# Nanobody design against a YjgF protein

The target is the putative translation initiation inhibitor YjgF: MSNRAAIHTDKAPAAIGPYSQAIKAGNTIYLSGQIPLDPATMTLVDGGIEAQARRVFENMAAVCKAAGGSLGDMVKLNLYLTDLANFEAVNEAMKEFFDAPYPARAAIGISQLPKGSLLEAEGIMVLGD

The starting binder is a nanobody (VHH) of 113 residues: QVQLQESGGGLVQAGGSLRLSCAASGNSFALDALGWYRQAPGKEREFVAAIARFGSIKYADSVKGRFTISRDNAKNTVYLQMNSLKPEDTAVYYCASIWADYWGQGTQVTVSS

In silico complex, binder last:
């Protein structure tokens, strides 16, 4: 109870289910996975992996901002791809949204994602004092 | 496989009410969060309301206070009670699995002035 707060923003897709967009525990924020859903329409963006990766990171950035920071405060990033052939495109999107030092990262192939998404990303953000 | 079947659409005068139903069947992931989208002629499909099996309800701002979403988990049926209908609510209403890529065929709701 005293060690957790839910993070919410209308600038990221609504959390529909028994979960929060993120949970803050002290200076550490645990972000729920983001798929490339437009928060206003609640539908997947058009345009393939390049557009989907950009939307995923935009959604994460909105949650980071609501938590009091930015993507620059991410320390861990988990990437889930339905096809690892898309890995290079995701790396290009990461270069648009992140600066060195980059977060610690895992990238794995999985069988399917919600809404038929090509990418889902989740991670951990740590705020400074 | 996943099936979503809407019913309850029709013609109603402004200020009136309609109740939409969506009978759903399929796997537990597809049935976890169900809801409604709508599409007016010449416009993009827009979110209306959603309800999770064990959790939250979400409404679009344009329908808050007028529409109520509910579900009967034993029957896997979702309902949309639409009150105080306006001509702007005229659209084809689609039942949808929020997190899976499944849609019903749609049911027409027409609100006359």
């Amino acid at each position: 109870m005293s060690n957790r707060a839910a993070i919410h923003t209308d600038k990221a897709p609504a959390a529909i289910g028994p979960y929060s967009q993120a949970i803050k525990a002290g200076n550490t924020i645990y972000l729920s996975g983001q798929i490339p859903l437009d928060p206003a329409t609640m539908t997947l963006v058009d345009g393939g992996i390049e557009a989907q990766a950009r939307r995923v990171f935009e959604n994460m950035a909105a949650v980071c901002k609501a938590a009091g920071g930015s993507l620059g405060d991410m320390v861990k990033l988990n990437l889930y791809l339905t096809d690892l052939a898309n890995f290079e495109a995701v790396n290009e999107a990461m270069k648009e949204f992140f600066d060195a030092p980059y977060p610690a990262r895992a990238a794995i192939g999985i069988s399917q994602l919600p809404k038929g998404s090509l990418l889902e990303a989740e991670g951990i953000m740590v705020l400074g004092d | 496989q996943v099936q979503l079947q809407e019913s309850g659409g029709g013609l109603v005068q402004a200020g009136g009410s309609l109740r939409l139903s969506c009978a759903a069947s399929g796997n537990s992931f597809a049935l976890d969060a169900l809801g409604w989208y709508r599409q007016a002629p010449g416009k993009e499909r827009e979110f209306v309301a959603a309800i999770a099996r064990f959790g939250s309800i979400k409404y679009a701002d344009s329908v808050k206070g007028r529409f109520t979403i509910s579900r009967d988990n034993a029957k896997n049926t979702v309902y949309l009670q639409m009150n105080s209908l306006k001509p702007e609510d005229t659209a084809v209403y689609y039942c949808a699995s929020i997190w899976a890529d499944y849609w019903g065929q749609g049911t027409q709701v027409t609100v006359s002035s």

The site lies in the target's loops and comprises D10, the stretch A14 to Y19, I35, L37, the stretch A40 to M42, T43, P114 and K115. Numbering is sequential along each chain and follows no antibody scheme. All structures and binding outcomes here come from computation, and none has been measured.

At the start, the nanobody's CDR2 covers target A14 to G17, its framework residues Y37 and F47 meet target M42, and CDR1 reaches target P114. CDR3 touches target I16, I35 and L37 and hydrogen-bonds with K115.

Each round makes one change to the reference, the best design so far. The starting design is the first reference.

## Round 1: F29->L

Binder F29, in CDR1, rests against target P114. With leucine in its place, the design is predicted to bind worse. L29 keeps no lasting contact with the target, and binder D101 leaves target K115, although binder S97 gains a backbone hydrogen bond to that lysine. Aromatic rings stack well on proline, and leucine probably cannot supply the same flat surface.

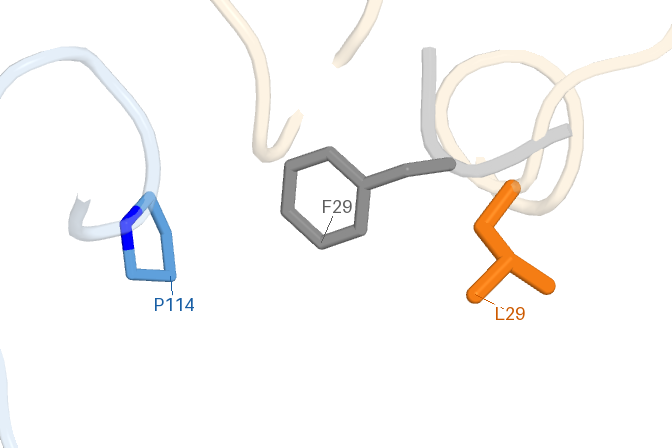
F29->L near target P114, with the old side chain in gray, the new one in orange and target residues in blue. Here and below, any dashes link polar atoms that lie close in one sampled model; the discussion ignores those that don't recur across predictions.

## Round 2: A50->L

Binder A50, in CDR2, touches target I16. The predicted effect of substituting leucine is negative. L50 reaches both I16 and M42 of the target, but its neighbours rearrange. Binder Y37 and F47 pick up target T41, F47 loses M42, and binder S56 loses its hydrogen bond to target G17. Leucine's shape may fit poorly here, gaining contact at the expense of the surrounding residues.

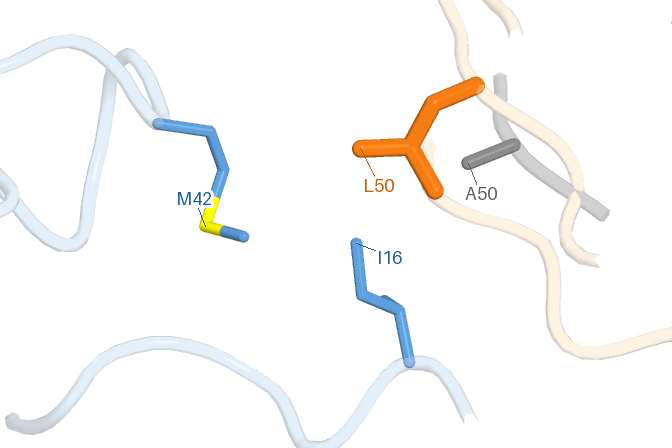
A50->L with target I16 and M42.

## Round 3: F29->P

Proline now replaces the CDR1 ring that lies against target P114. The result is a poorer predicted binder. P29 has no persistent contact with the target, binder D101 again leaves target K115, and binder S56 loses its hydrogen bond to target A15. As with leucine, the missing aromatic face is a likely cause, and proline may also constrain the loop.

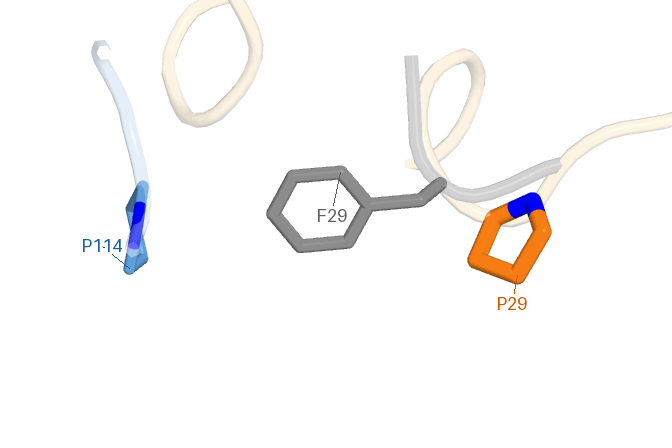
F29->P with target P114.

## Round 4: F54->M

Binder F54, in CDR2, only grazes target P18. Methionine leaves predicted binding about the same, and the reference stays. M54 does not settle against the target, and binder S56 loses its hydrogen bond to target A15. Exchanging one large nonpolar side chain for another seems to matter little when neither is well engaged.

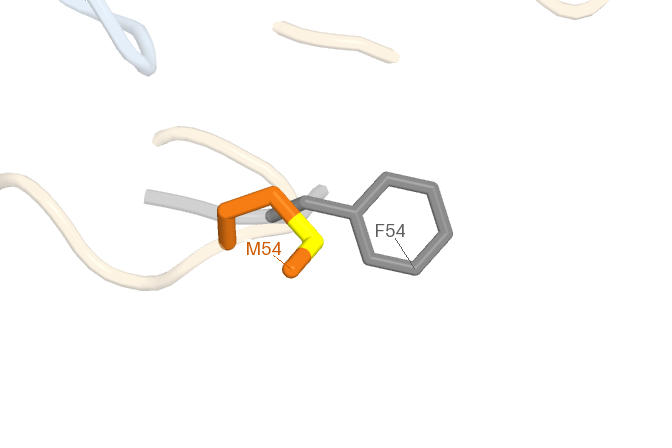
F54->M, with no target residue close enough to be drawn.

## Round 5: A52->L

Binder A52, also in CDR2, sets its methyl group against target I16. Leucine here is predicted to diminish binding severely. The modelled complex has no reliable arrangement, so new contacts cannot be described. A plausible inference is that CDR2 sits too close to the target loop to accept the extra bulk.

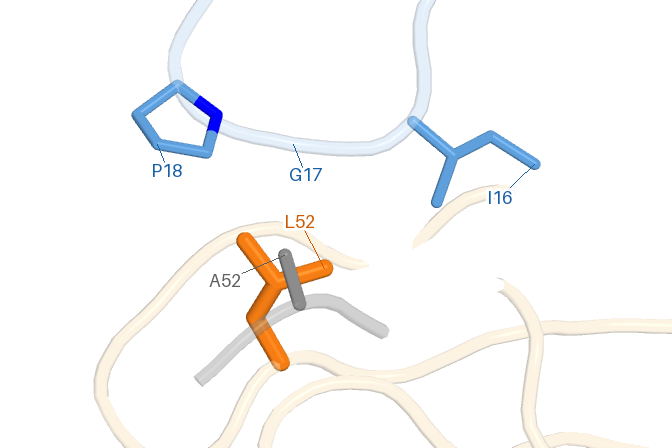
A52->L with target I16, G17 and P18.

## Round 6: I98->F

Binder I98, in CDR3, engages target K115 through a backbone hydrogen bond. Phenylalanine brings a predicted gain, and this design becomes the reference.

F98 keeps the hydrogen bond and also contacts target I16, L37, M42 and K115. Binder D101 now forms a salt bridge with K115, while binder A50 loses touch with I16 in this model. The ring probably fills a nonpolar space between the target's loops that isoleucine leaves open.

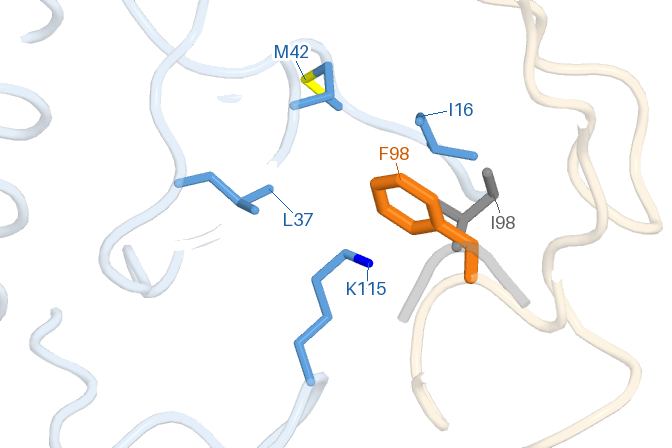
I98->F with target I16, L37, M42 and K115.

## Round 7: F54->D

Aspartate replaces the CDR2 phenylalanine that brushes target P18. The design is predicted to bind better and becomes the reference, carrying F98 and D54. The new side chain lies against both G17 and P18 of the target, with no salt bridge. The benefit may come from removing a large, poorly buried nonpolar group from the edge of the interface.

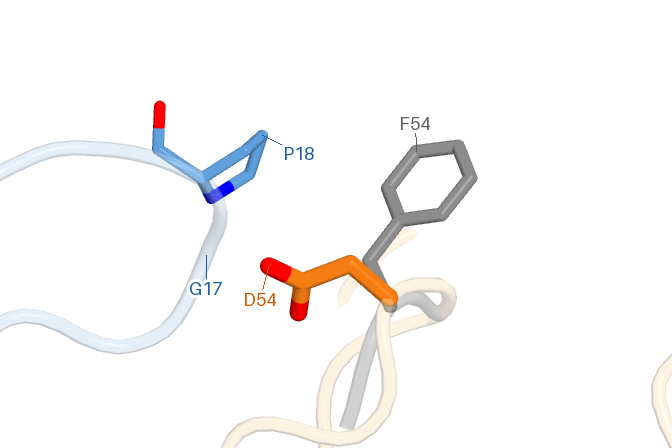
F54->D with target G17 and P18.

## Round 8: F29->M

Binder F29, the partner of target P114, changes to flexible methionine. The predicted loss is large. M29 finds no stable contact, and the salt bridge from binder D101 to target K115 disappears. Binder Y37 gains a hydrogen bond to K115 and binder W99 touches target L37, apparently without compensating.

Leucine, proline and methionine all give up P114 and disturb D101, which suggests that the ring helps position the nanobody. The contacts do not explain why methionine costs so much.

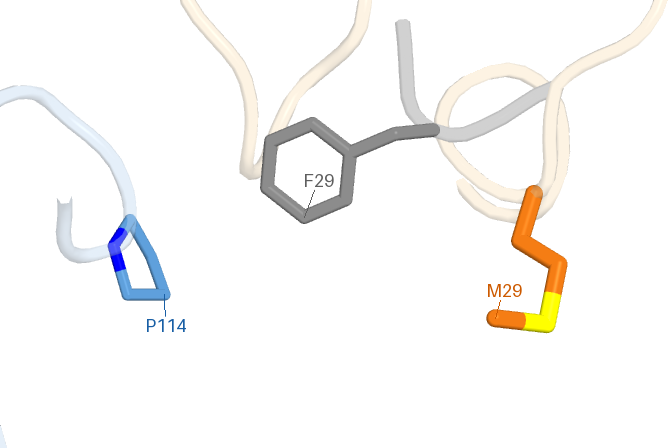
F29->M with target P114.

## Round 9: D101->E

Binder D101, in CDR3, lies against target K115 and forms a salt bridge with it. Lengthening it to glutamate has an essentially neutral predicted effect, so D101 stays. E101 retains both interactions. The flexible lysine can presumably meet a carboxylate at either distance.

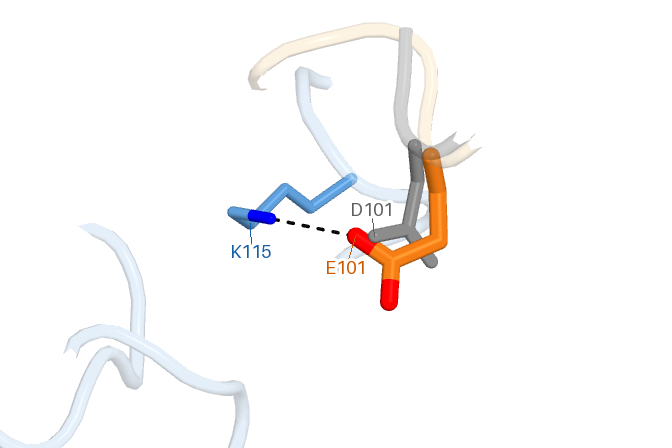
D101->E with target K115.

## Round 10: D101->P

The same aspartate, paired with target K115, now becomes proline. This change is predicted to diminish binding. P101 no longer engages the target, although binder S56 gains contact with target I16. Since glutamate is tolerated, the lost charge pair is a likely reason, but proline could also distort CDR3.

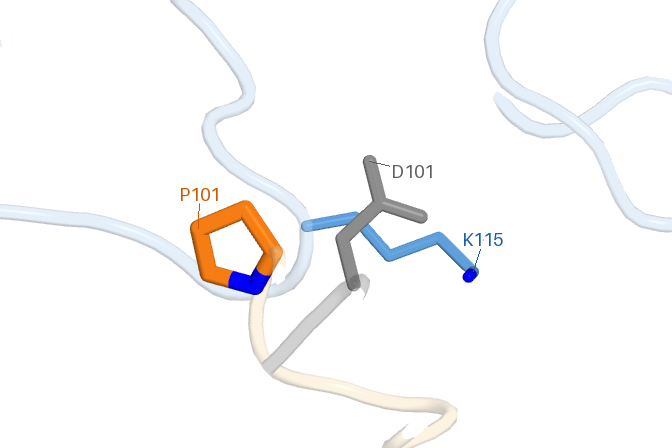
D101->P with target K115.

## Round 11: D54->L

Binder D54 sits against target G17 and P18. Leucine at this position makes a poorer predicted binder. L54 touches P18 but not G17. Like phenylalanine and methionine, it is bulky and nonpolar, a combination this edge of the site appears to disfavor.

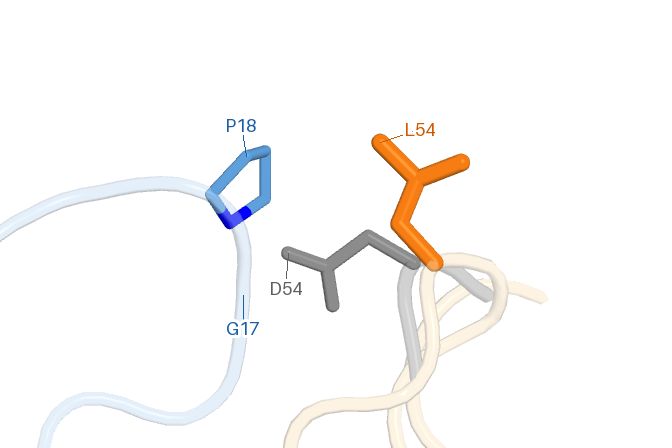
D54->L with target G17 and P18.

## Round 12: D54->N

Asparagine offers nearly the same shape as binder D54, beside target G17 and P18, without the charge. Predicted binding hardly moves, and the reference keeps D54. N54 preserves the contacts and adds a hydrogen bond to the backbone of G17. The negative charge therefore seems dispensable.

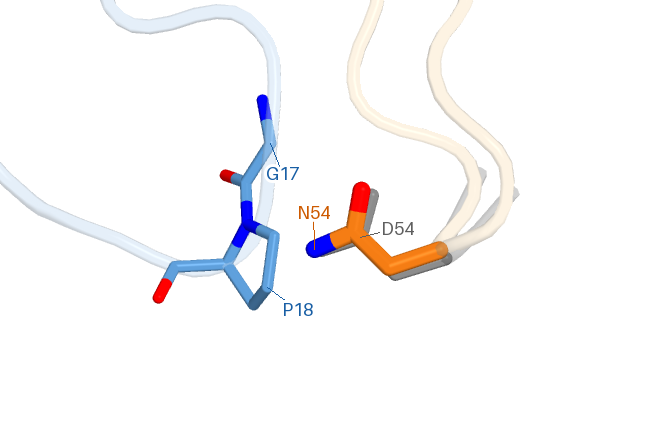
D54->N with target G17 and P18.

## Round 13: S56->Y

Binder S56, in CDR2, hydrogen-bonds to the backbone of target G17. With tyrosine, the predicted effect is negative. Y56 touches G17 but loses the hydrogen bond, and binder D54 loses its own contact with G17. Serine's short side chain probably holds a hydroxyl close to the target backbone, whereas the ring may push the loops apart.

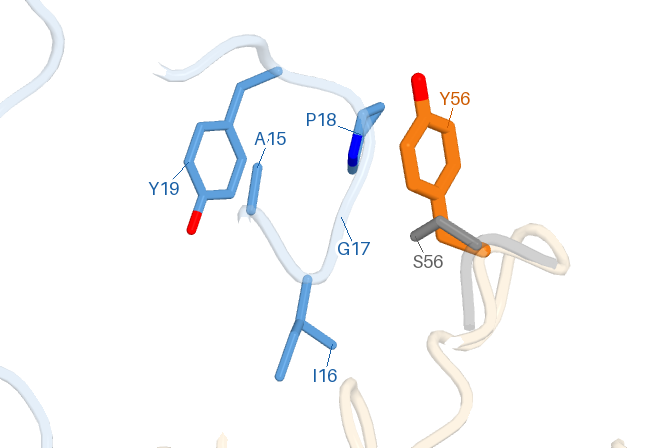
S56->Y with target A15, I16, G17, P18 and Y19.

## Round 14: D54->H

Histidine puts a polar ring where binder D54 meets target G17 and P18. The design is predicted to bind about as well as the reference, which is retained. H54 touches both residues and hydrogen-bonds to the G17 backbone. Size alone is thus unlikely to be what counts against leucine, since a larger side chain is accepted when it is polar.

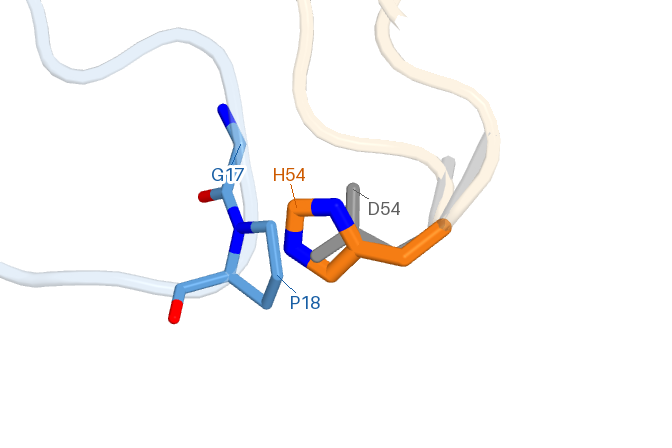
D54->H with target G17 and P18.

## Round 15: D54->Q

Binder D54, still against target G17 and P18, changes to the longer, uncharged glutamine. There is no appreciable predicted gain or loss, so aspartate remains. Q54 keeps the contacts and hydrogen-bonds to the G17 backbone, as N54 and H54 do. That bond may simply replace similar bonds to water, yielding little net benefit.

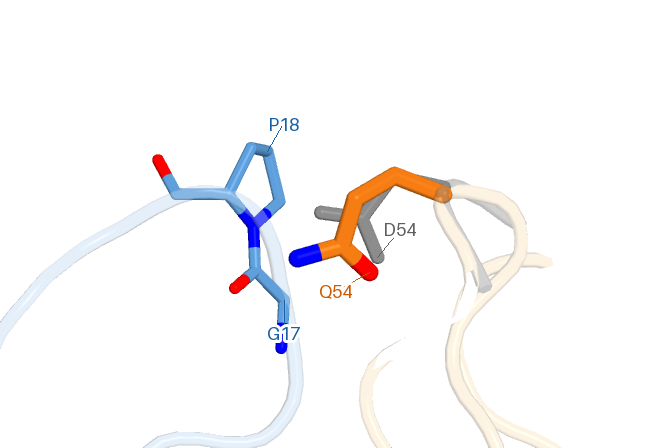
D54->Q with target G17 and P18.

## Round 16: A50->I

In the current reference, binder A50 is modelled against target I16. Isoleucine is predicted to boost binding, and I50 joins D54 and F98 in a new reference.

I50 contacts I16, while binder K58 and F98 cease to do so. Isoleucine branches closer to the backbone than leucine and may fill this space with less disturbance to the framework contacts. The comparison is imperfect, however, because leucine was tried before F98 and D54 were present.

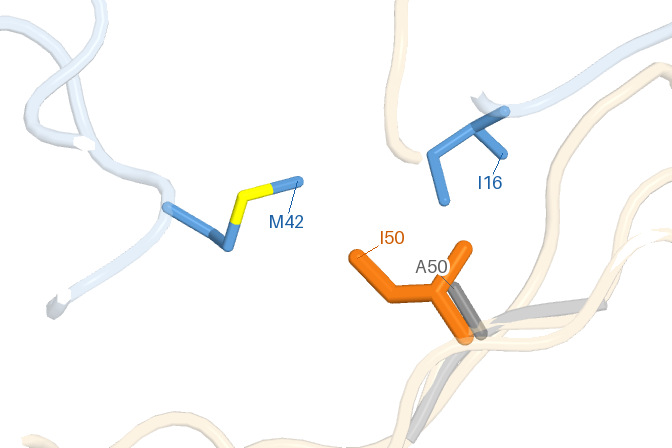
A50->I with target I16 and M42.

## Round 17: F98->E

Binder F98 contacts target L37, M42 and K115 and makes a backbone hydrogen bond to the lysine. With glutamate, the design is predicted to bind far worse. E98 forms a salt bridge with K115, but the ring's contacts and the hydrogen bond vanish, and the nanobody sits differently on the target. Binder D101 also loses its salt bridge. The new charge pair seems only to displace the old one, while the nonpolar surface goes uncovered.

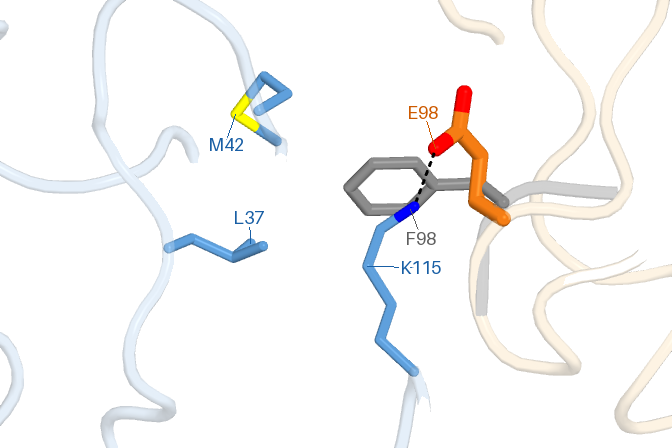
F98->E with target L37, M42 and K115.

## Round 18: D54->A

Alanine trims binder D54, next to target G17 and P18, to a methyl group. Predicted binding is much the same, and D54 is kept. A54 touches only P18, just as L54 does, so losing G17 cannot by itself explain the leucine result. The pattern suggests that position 54 mainly needs to avoid nonpolar bulk.

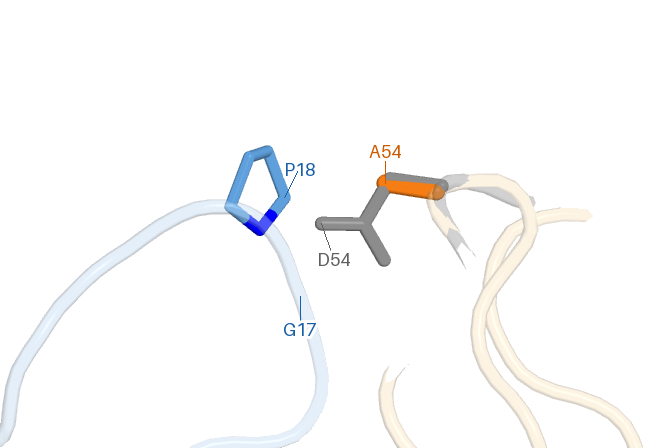
D54->A with target G17 and P18.

## The final design

The best design is the reference from round 16, which carries A50->I, F54->D and I98->F. It is predicted to bind far better than the starting nanobody, and its interface is modelled with confidence.

Its sequence is: QVQLQESGGGLVQAGGSLRLSCAASGNSFALDALGWYRQAPGKEREFVAIIARDGSIKYADSVKGRFTISRDNAKNTVYLQMNSLKPEDTAVYYCASFWADYWGQGTQVTVSS

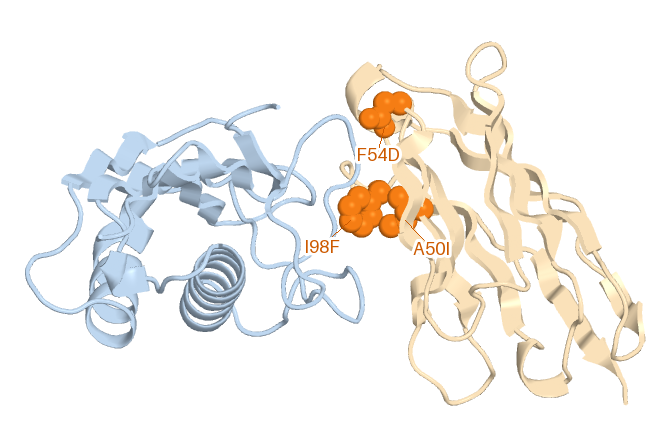
The whole final complex, with the target in pale blue, the binder in pale orange and the side chains that differ from the start as orange spheres.

## What this target wants from a binder

The predictions favor aromatic rings at two binder positions: F98 against target L37, M42 and K115, and F29 against target P114. Beside target K115, they favor an acidic residue at binder position 101, either aspartate or glutamate. Proline there is disfavored, as is glutamate in place of F98.

Around target I16, shape appears decisive. Binder position 50 does best with isoleucine, and position 52 with its small alanine, while leucine is a predicted loss at both. Along target G17 and P18, the predictions favor serine over tyrosine at binder position 56 and a polar or small residue at 54, where phenylalanine, methionine and leucine are best avoided.

Other binder residues support the modelled interface but were never varied. Y37 hydrogen-bonds to the backbone of target M42 and touches T43, F47 lies against M42, and K58 meets target A14. W99 contacts target P114 and shares a backbone hydrogen bond with K115. Overall, the predictions favor covering the target's nonpolar side chains with well-fitting ones while preserving the backbone hydrogen bonds and the salt bridge to K115.